Side-chain replacements in a minibinder against a Streptomyces DUF6415 protein

A leucine lay exposed on one helix of the target, a DUF6415 family natural product biosynthesis protein from Streptomyces. It had nonpolar neighbours on one side and a histidine, a glutamate and two arginines on the other, with a largely polar loop nearby.

The target sequence was: MTATRPGVDAMEVHALITEALGATGVLPPHARLAELDEQLREEINRLIPIVRDKSDHTELRSRDWYALQQAADHAEDSLTYKLDEQPLAGALHVAELARRLCALQQAEGAKA

The starting design, a 78-residue minibinder, was: MERRVRRKASKIVARYLRLLRRLDPRLEGEMRLSRLPDGRYEAVAYIRDENGRVRYIISVLFDADGEPSRVIIEPAPQ

A model of the two together, with the target as the first chain:
Amino acid sequence: MTATRPGVDAMEVHALITEALGATGVLPPHARLAELDEQLREEINRLIPIVRDKSDHTELRSRDWYALQQAADHAEDSLTYKLDEQPLAGALHVAELARRLCALQQAEGAKA
Amino acid sequence: MERRVRRKASKIVARYLRLLRRLDPRLEGEMRLSRLPDGRYEAVAYIRDENGRVRYIISVLFDADGEPSRVIIEPAPQ
């Protein structure tokens, strides 16, 4: 079952991250890595503008402001890389996207 | 062209070394850039553990325009 854009709930995102973080140990088939890549990018793209907007309401050049910018910058950088067909490279890429998503979630949630 | 290729190769190798270090933080590697007989560039990095044993080999092949065309990461044989 493929989650659609705003319909992905916290449980589904958590499961996505968990599977992706384990990809280097499991080495899923490329088709599964491609599904993970697509789903991770969708959620990352959703969170980047939210984190950027939060930084616009944070004191410029404060510690918090830099942390928000860094989370978004790192995520955008990781999105510039494509999924490689070589199994280990693909798994490393997908695990990295998952870590960027975690950082974005922390940045968004830290507003609490 | 060689300077531009070296810069791109270094970025790619550094990215994958950083990602591999998530699995083993003590991995180290150095990249070597070579020019193939047909004029294209190839970057190879031997990624070693703290005992000097090669654990991975990262290869980046560039096309005639100096753009990366293929990236390979091979676990070293046991």

Every structure and every effect on binding described here came from computation rather than experiment.

In the starting model, the binder's first helix lay against target residues including Tyr81, Leu92, His93 and Glu96, while its fourth strand met Gln86 and Ala89. Each mutant was built on the running best, initially this design, and compared with it.

The first mutant carried R15Y, in the binder's first helix, where Arg15 had rested against target Tyr81 and hydrogen-bonded to His93. Scoring against the target placed it far above the running best in predicted binding. Tyr15 kept both interactions and also packed against target Glu96, although binder Tyr16 lost its hydrogen bond to target Asp84. Binder Arg18 was also no longer close to the like charge of target Arg100. A rigid ring probably filled this site better than a flexible chain while still offering a hydrogen-bonding group. R15Y was carried forward.

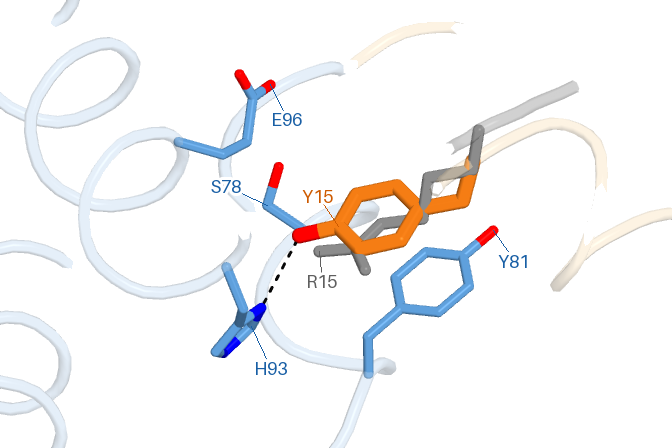
R15Y is shown with the old side chain in gray, the new one in orange, and target Ser78, Tyr81, His93 and Glu96 in blue. Here and below, any dashes link polar atoms that lie close in one sampled model; the description keeps to bonds found in a majority of the models.

One helical turn along, L19A shortened a leucine that had touched target Leu92 and Glu96. For this binder, the replacement was predicted to help binding. Ala19 retained both partners, and new contacts appeared around it: binder Lys11 made a backbone hydrogen bond to target Tyr81, Tyr15 reached target Ser78, and Arg22 formed a salt bridge with target Glu96. The smaller side chain may have let the helix settle more favorably. L19A was kept.

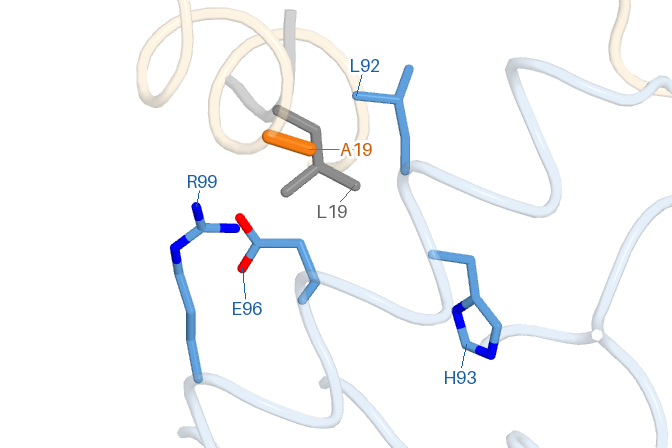
L19A is shown with target Leu92, His93, Glu96 and Arg99.

The next mutant combined L23I and I73L. Binder Leu23 had only grazed target Thr24 and Leu92, whereas Ile73, on the fourth strand, had packed against Leu88, Ala89 and Leu92 and made a backbone hydrogen bond to Gln86. Against the target, this form was predicted to perform far worse than the running best. Ile23 made no lasting contact, Leu73 lost Ala89, and the binder's Arg22 salt bridge disappeared. Altered branching may have spoiled the fit, but neither replacement could be blamed alone. Both were dropped.

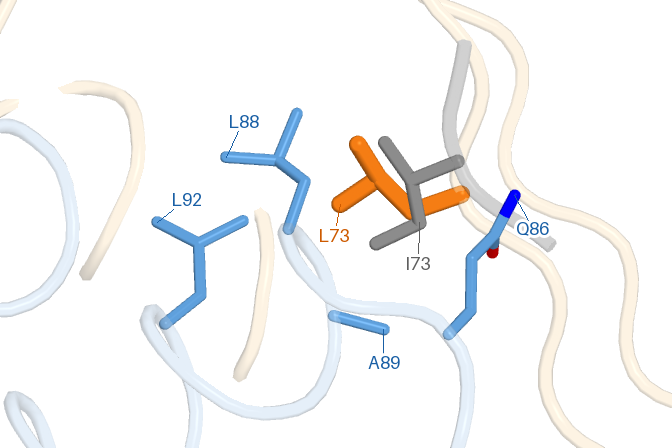
I73L is shown with target Gln86, Leu88, Ala89 and Leu92.

I73S put a small polar residue in place of the same isoleucine, which had covered target Leu88, Ala89 and Leu92. What followed for modelled binding was a large impairment. Ser73 preserved the backbone hydrogen bond to target Gln86 but none of the packing, suggesting that this patch needed a nonpolar side chain as well as a paired backbone. Ile73 stayed.

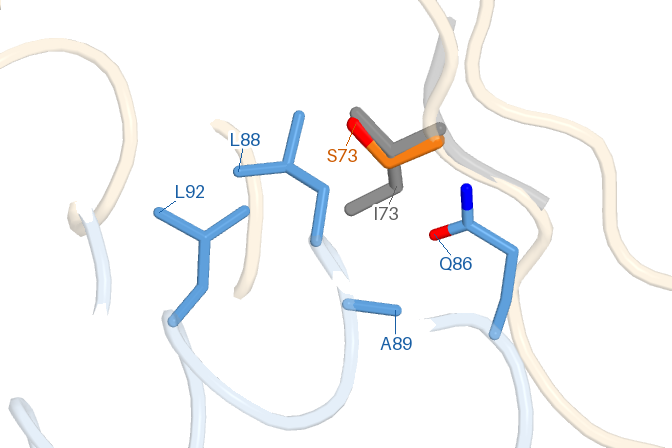
I73S is shown with target Gln86, Leu88, Ala89 and Leu92.

A19Q lengthened the binder alanine that sat against target Leu92 and Glu96. Relative to the running best, it weakened the predicted association. Gln19 touched the same residues, but binder Tyr15 lost target Ser78 and Arg22 lost its salt bridge to Glu96. Both contacts had arrived with alanine, so the added bulk probably disturbed its neighbours. Ala19 was retained.

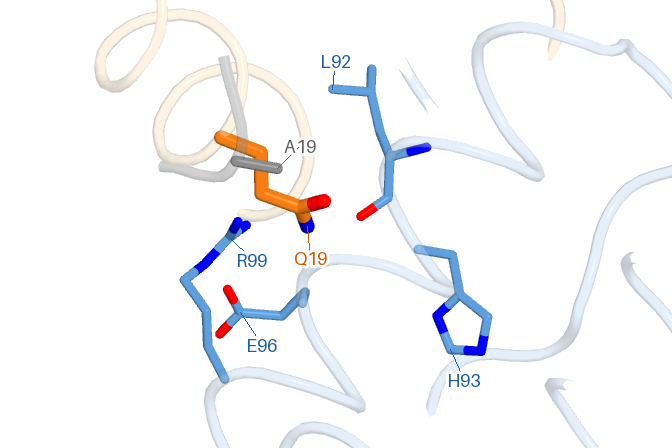
A19Q is shown with target Leu92, His93, Glu96 and Arg99.

Y16K replaced a tyrosine of the first helix that lay on target Ala89 and Leu92. Scoring placed its predicted binding below that of the running best. Lys16 formed a salt bridge with target Asp84 and a hydrogen bond to the backbone of Ala89, but the ring's packing was gone, as was the backbone hydrogen bond from binder Val71 to Asp84. The new polar contacts apparently did not repay those losses, and Tyr16 remained.

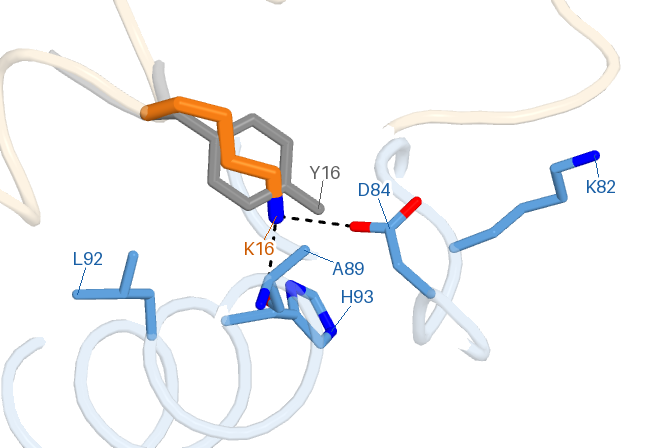
Y16K is shown with target Lys82, Asp84, Ala89, Leu92 and His93.

On the fourth strand, R70Y changed an arginine that only brushed target Asp84 and Gln86. For this binder, the replacement was computed to hinder binding. Tyr70 made similarly marginal contact with target Asp84 and Glu85, so the contacts offered no clear explanation, though removing a positive charge near an acidic loop may have mattered. The mutant was set aside.

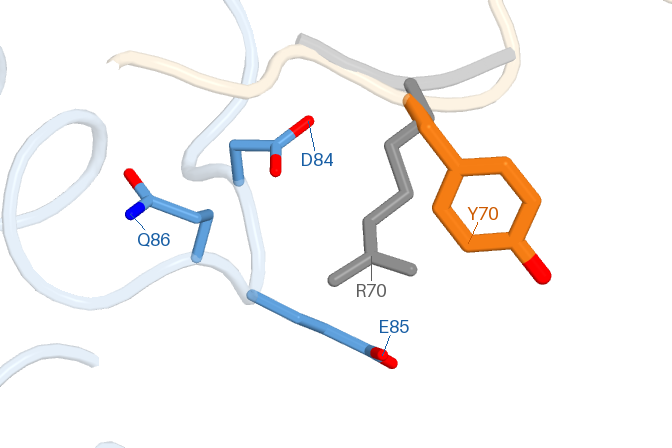
R70Y is shown with target Asp84, Glu85 and Gln86.

L20Y introduced an aromatic ring where binder Leu20 had packed against target Leu92. Against the target, this form was predicted to perform far worse than the running best. The binder could not be placed reliably, leaving no new contacts to interpret. The ring may have been too large for the space, or its hydroxyl poorly accommodated. Leu20 was kept.

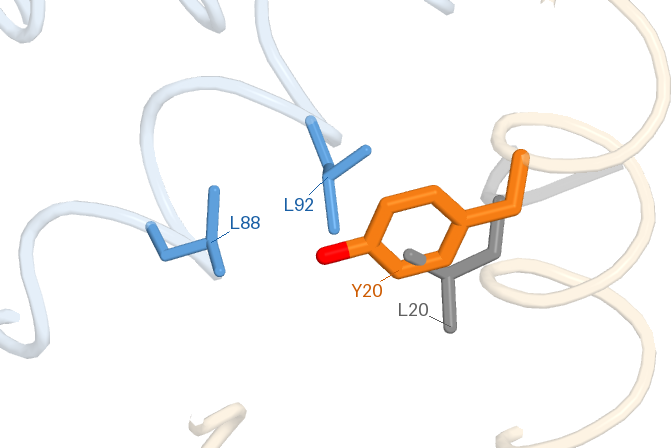
L20Y is shown with target Leu88 and Leu92.

I73V trimmed one carbon from the binder isoleucine lying on target Leu88, Ala89 and Leu92. What followed was an enhancement of predicted binding. Val73 held all of that packing and the backbone hydrogen bond to target Gln86, and binder Ile72 now packed against Gln86 too. Valine is nonpolar and beta-branched like isoleucine, which suits a strand, and its smaller size may have allowed a closer fit. This mutant became the running best.

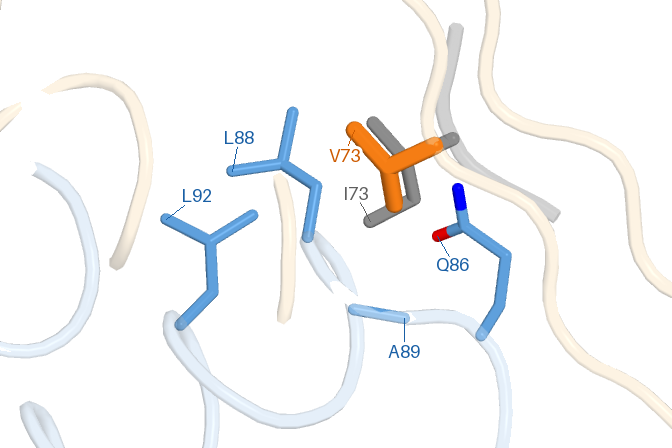
I73V is shown with target Gln86, Leu88, Ala89 and Leu92.

Y15R restored the original arginine where the binder's tyrosine touched target Ser78, Tyr81, His93 and Glu96. Relative to the running best, it greatly weakened the modelled association. Arg15 still met Tyr81 and hydrogen-bonded to His93, but it missed Ser78 and Glu96. Binder Lys11 also lost its bond to target Tyr81, and Val71 its packing against Asp84. The advantage of tyrosine therefore seemed to lie in its shape, since either residue could bond to His93. Tyr15 stayed.

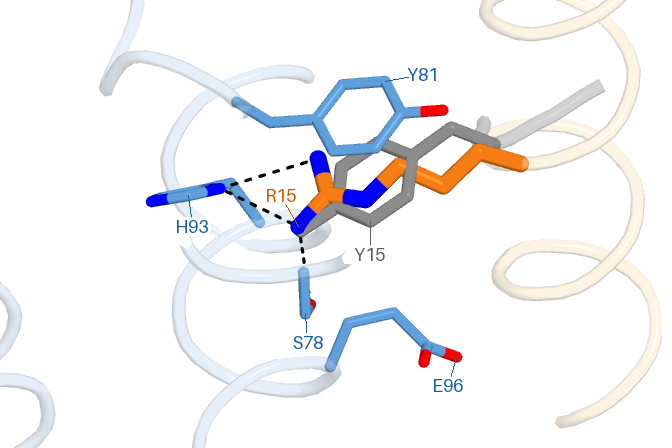
Y15R is shown with target Ser78, Tyr81, His93 and Glu96.

L20F exchanged the binder leucine beside target Leu92 for phenylalanine. Scoring placed the mutant far below the running best in expected binding, and no dependable model of the complex emerged. Because phenylalanine lacks the hydroxyl of tyrosine, the bulk or flat shape of the ring was the likelier problem in both mutants. The replacement was discarded.

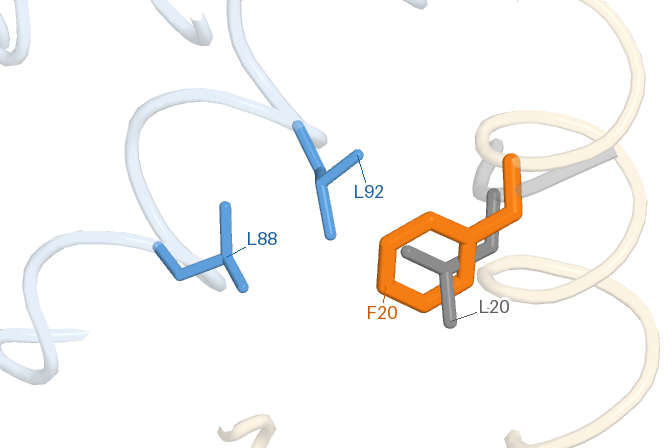
L20F is shown with target Leu88 and Leu92.

Y15E and V71N were made together. Binder Tyr15 had contacted target Ser78, Tyr81, His93 and Glu96, while Val71 had packed against Asp84 and made a backbone hydrogen bond to it. For this binder, the pair was predicted to hinder binding severely, and the bound arrangement was left uncertain. Glutamate might have been repelled by target Glu96, and asparagine generally suits a strand less well than valine, but their effects could not be separated. Neither was kept.

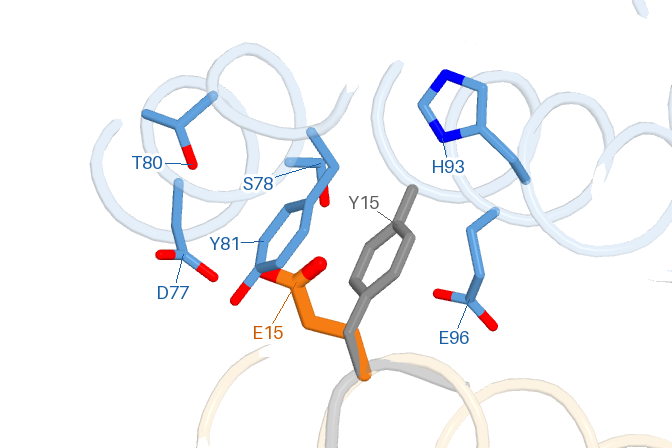
Y15E, laid onto the earlier design's pose, is shown with target Asp77, Ser78, Thr80, Tyr81, His93 and Glu96.

Another mutant paired R22Y with P68K. Binder Arg22 had formed a salt bridge with target Glu96 and packed against Arg99, close to the positive charges of both Arg99 and Arg100; Pro68, in a binder loop, had no stable partner. Against the target, this form was predicted to perform better than the running best. Tyr22 lay against Arg99, and Lys68 made no persistent contact. Relief of charge repulsion plausibly outweighed the lost salt bridge, although neither replacement was tested alone. Both were carried forward.

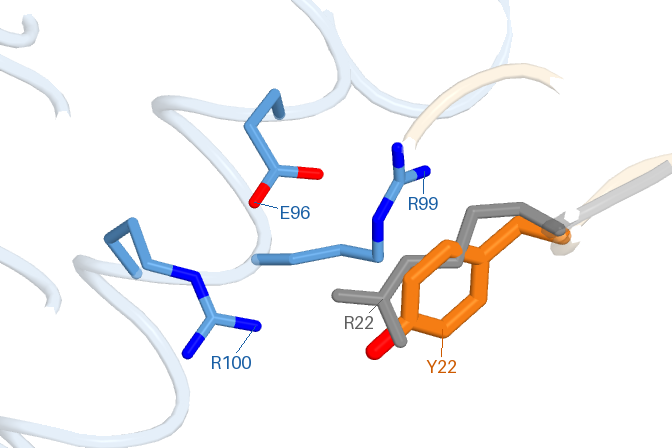
R22Y is shown with target Glu96, Arg99 and Arg100.

K11M altered a lysine of the first helix that made a backbone hydrogen bond to target Tyr81. What followed for computed binding was essentially no net effect. Met11 kept that bond, while binder Arg18 gained a salt bridge to target Asp77 and Tyr22 a hydrogen bond to target Arg100. Why these additions brought no benefit was not evident from the contacts. The running best kept Lys11.

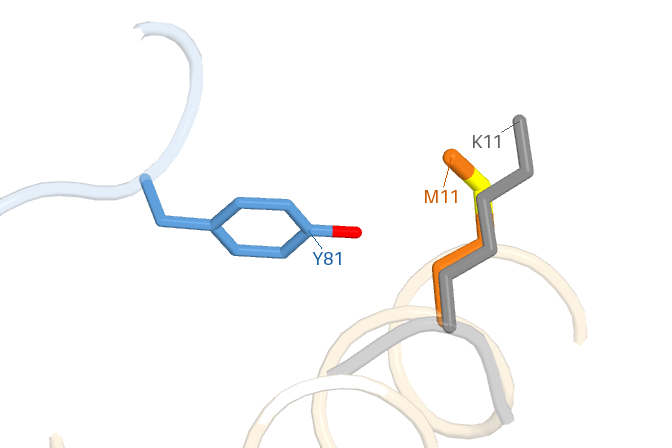
K11M is shown with target Tyr81.

A19L was combined with R26G. Binder Ala19 now touched only target Leu92, and Arg26, in a loop, had no regular contact with the target. Relative to the running best, the pair did not appreciably alter the predicted association. Leu19 added target Glu96 and binder Leu23 reached Thr24, while Gly26 stayed uninvolved. However, binder Lys11 lost target Tyr81, and Tyr15 lost packing against Ser78 and His93. Leucine may have cost less than before because there was no Arg22 salt bridge left to disturb, though R26G could also have contributed. Neither replacement was adopted.

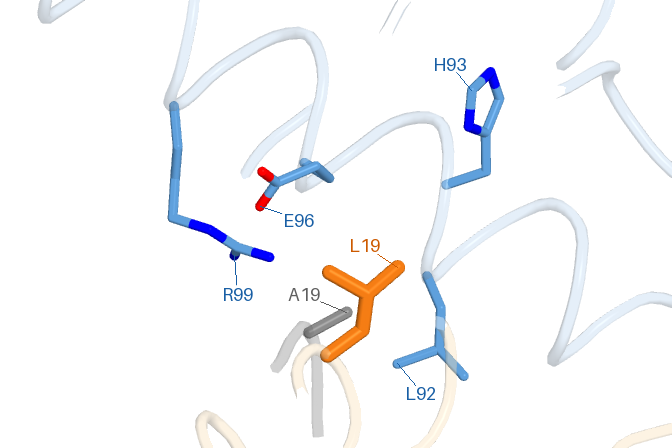
A19L is shown with target Leu92, His93, Glu96 and Arg99.

Y15V substituted a short, branched side chain for the binder ring that spanned target Ser78, Tyr81, His93 and Glu96. Scoring placed its predicted binding far below that of the running best. No trustworthy bound structure was obtained, but valine presumably could not reach across the site, and its side chain could not hydrogen-bond to His93. Tyr15 was retained.

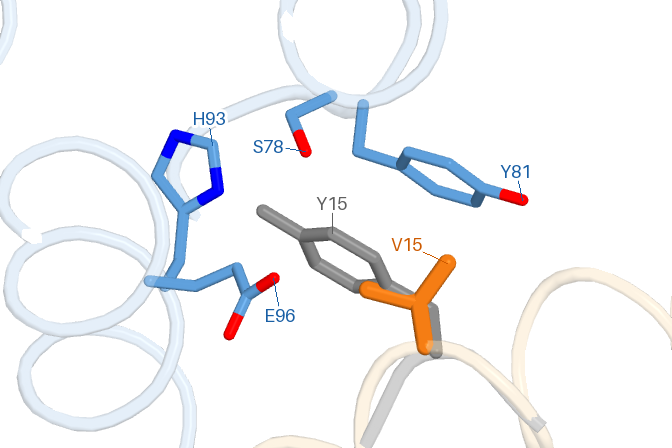
Y15V, laid onto the earlier design's pose, is shown with target Ser78, Tyr81, His93 and Glu96.

The best design overall carried R15Y, L19A, R22Y, P68K and I73V. It was predicted to bind far better than the starting design, and its interface was modelled with confidence.

Its sequence was: MERRVRRKASKIVAYYLRALRYLDPRLEGEMRLSRLPDGRYEAVAYIRDENGRVRYIISVLFDADGEKSRVIVEPAPQ

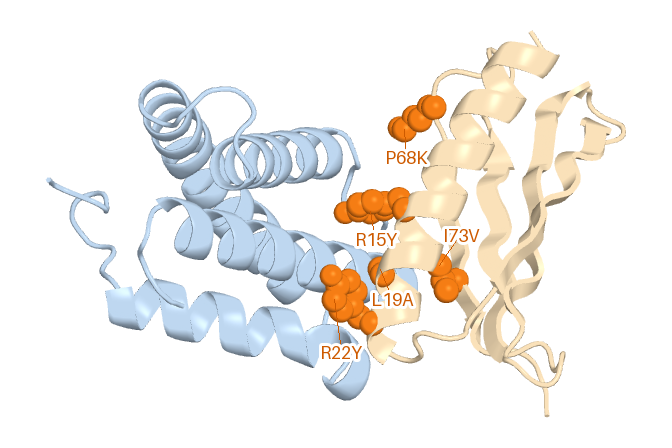
The final complex is shown with the target in pale blue, the binder in pale orange, and side chains that differ from the start as orange spheres.

Taken together, the predictions favored a binder that covered target Leu88, Ala89 and Leu92 with closely fitting side chains and ran a strand along the adjacent loop. Binder Ser69, Val71 and Val73 made backbone hydrogen bonds to target Lys82, Asp84 and Gln86, respectively. Position 73 did best with a compact, nonpolar, beta-branched residue, while binder Tyr56 and Pro75 added packing against target Leu88.

On the binder helix, the predictions favored tyrosine at position 15, reaching from target Ser78 and Tyr81 to His93 and Glu96, with Tyr16, Ala19 and Leu20 gathered around target Leu92. The preference for a small residue at 19 appeared to depend on its surroundings, and support for an uncharged ring at 22, beside target Arg99, came only from a paired replacement. The choices they disfavored were arginine or valine at 15, lysine at 16, glutamine at 19, an aromatic ring at 20, tyrosine at 70 and serine at 73.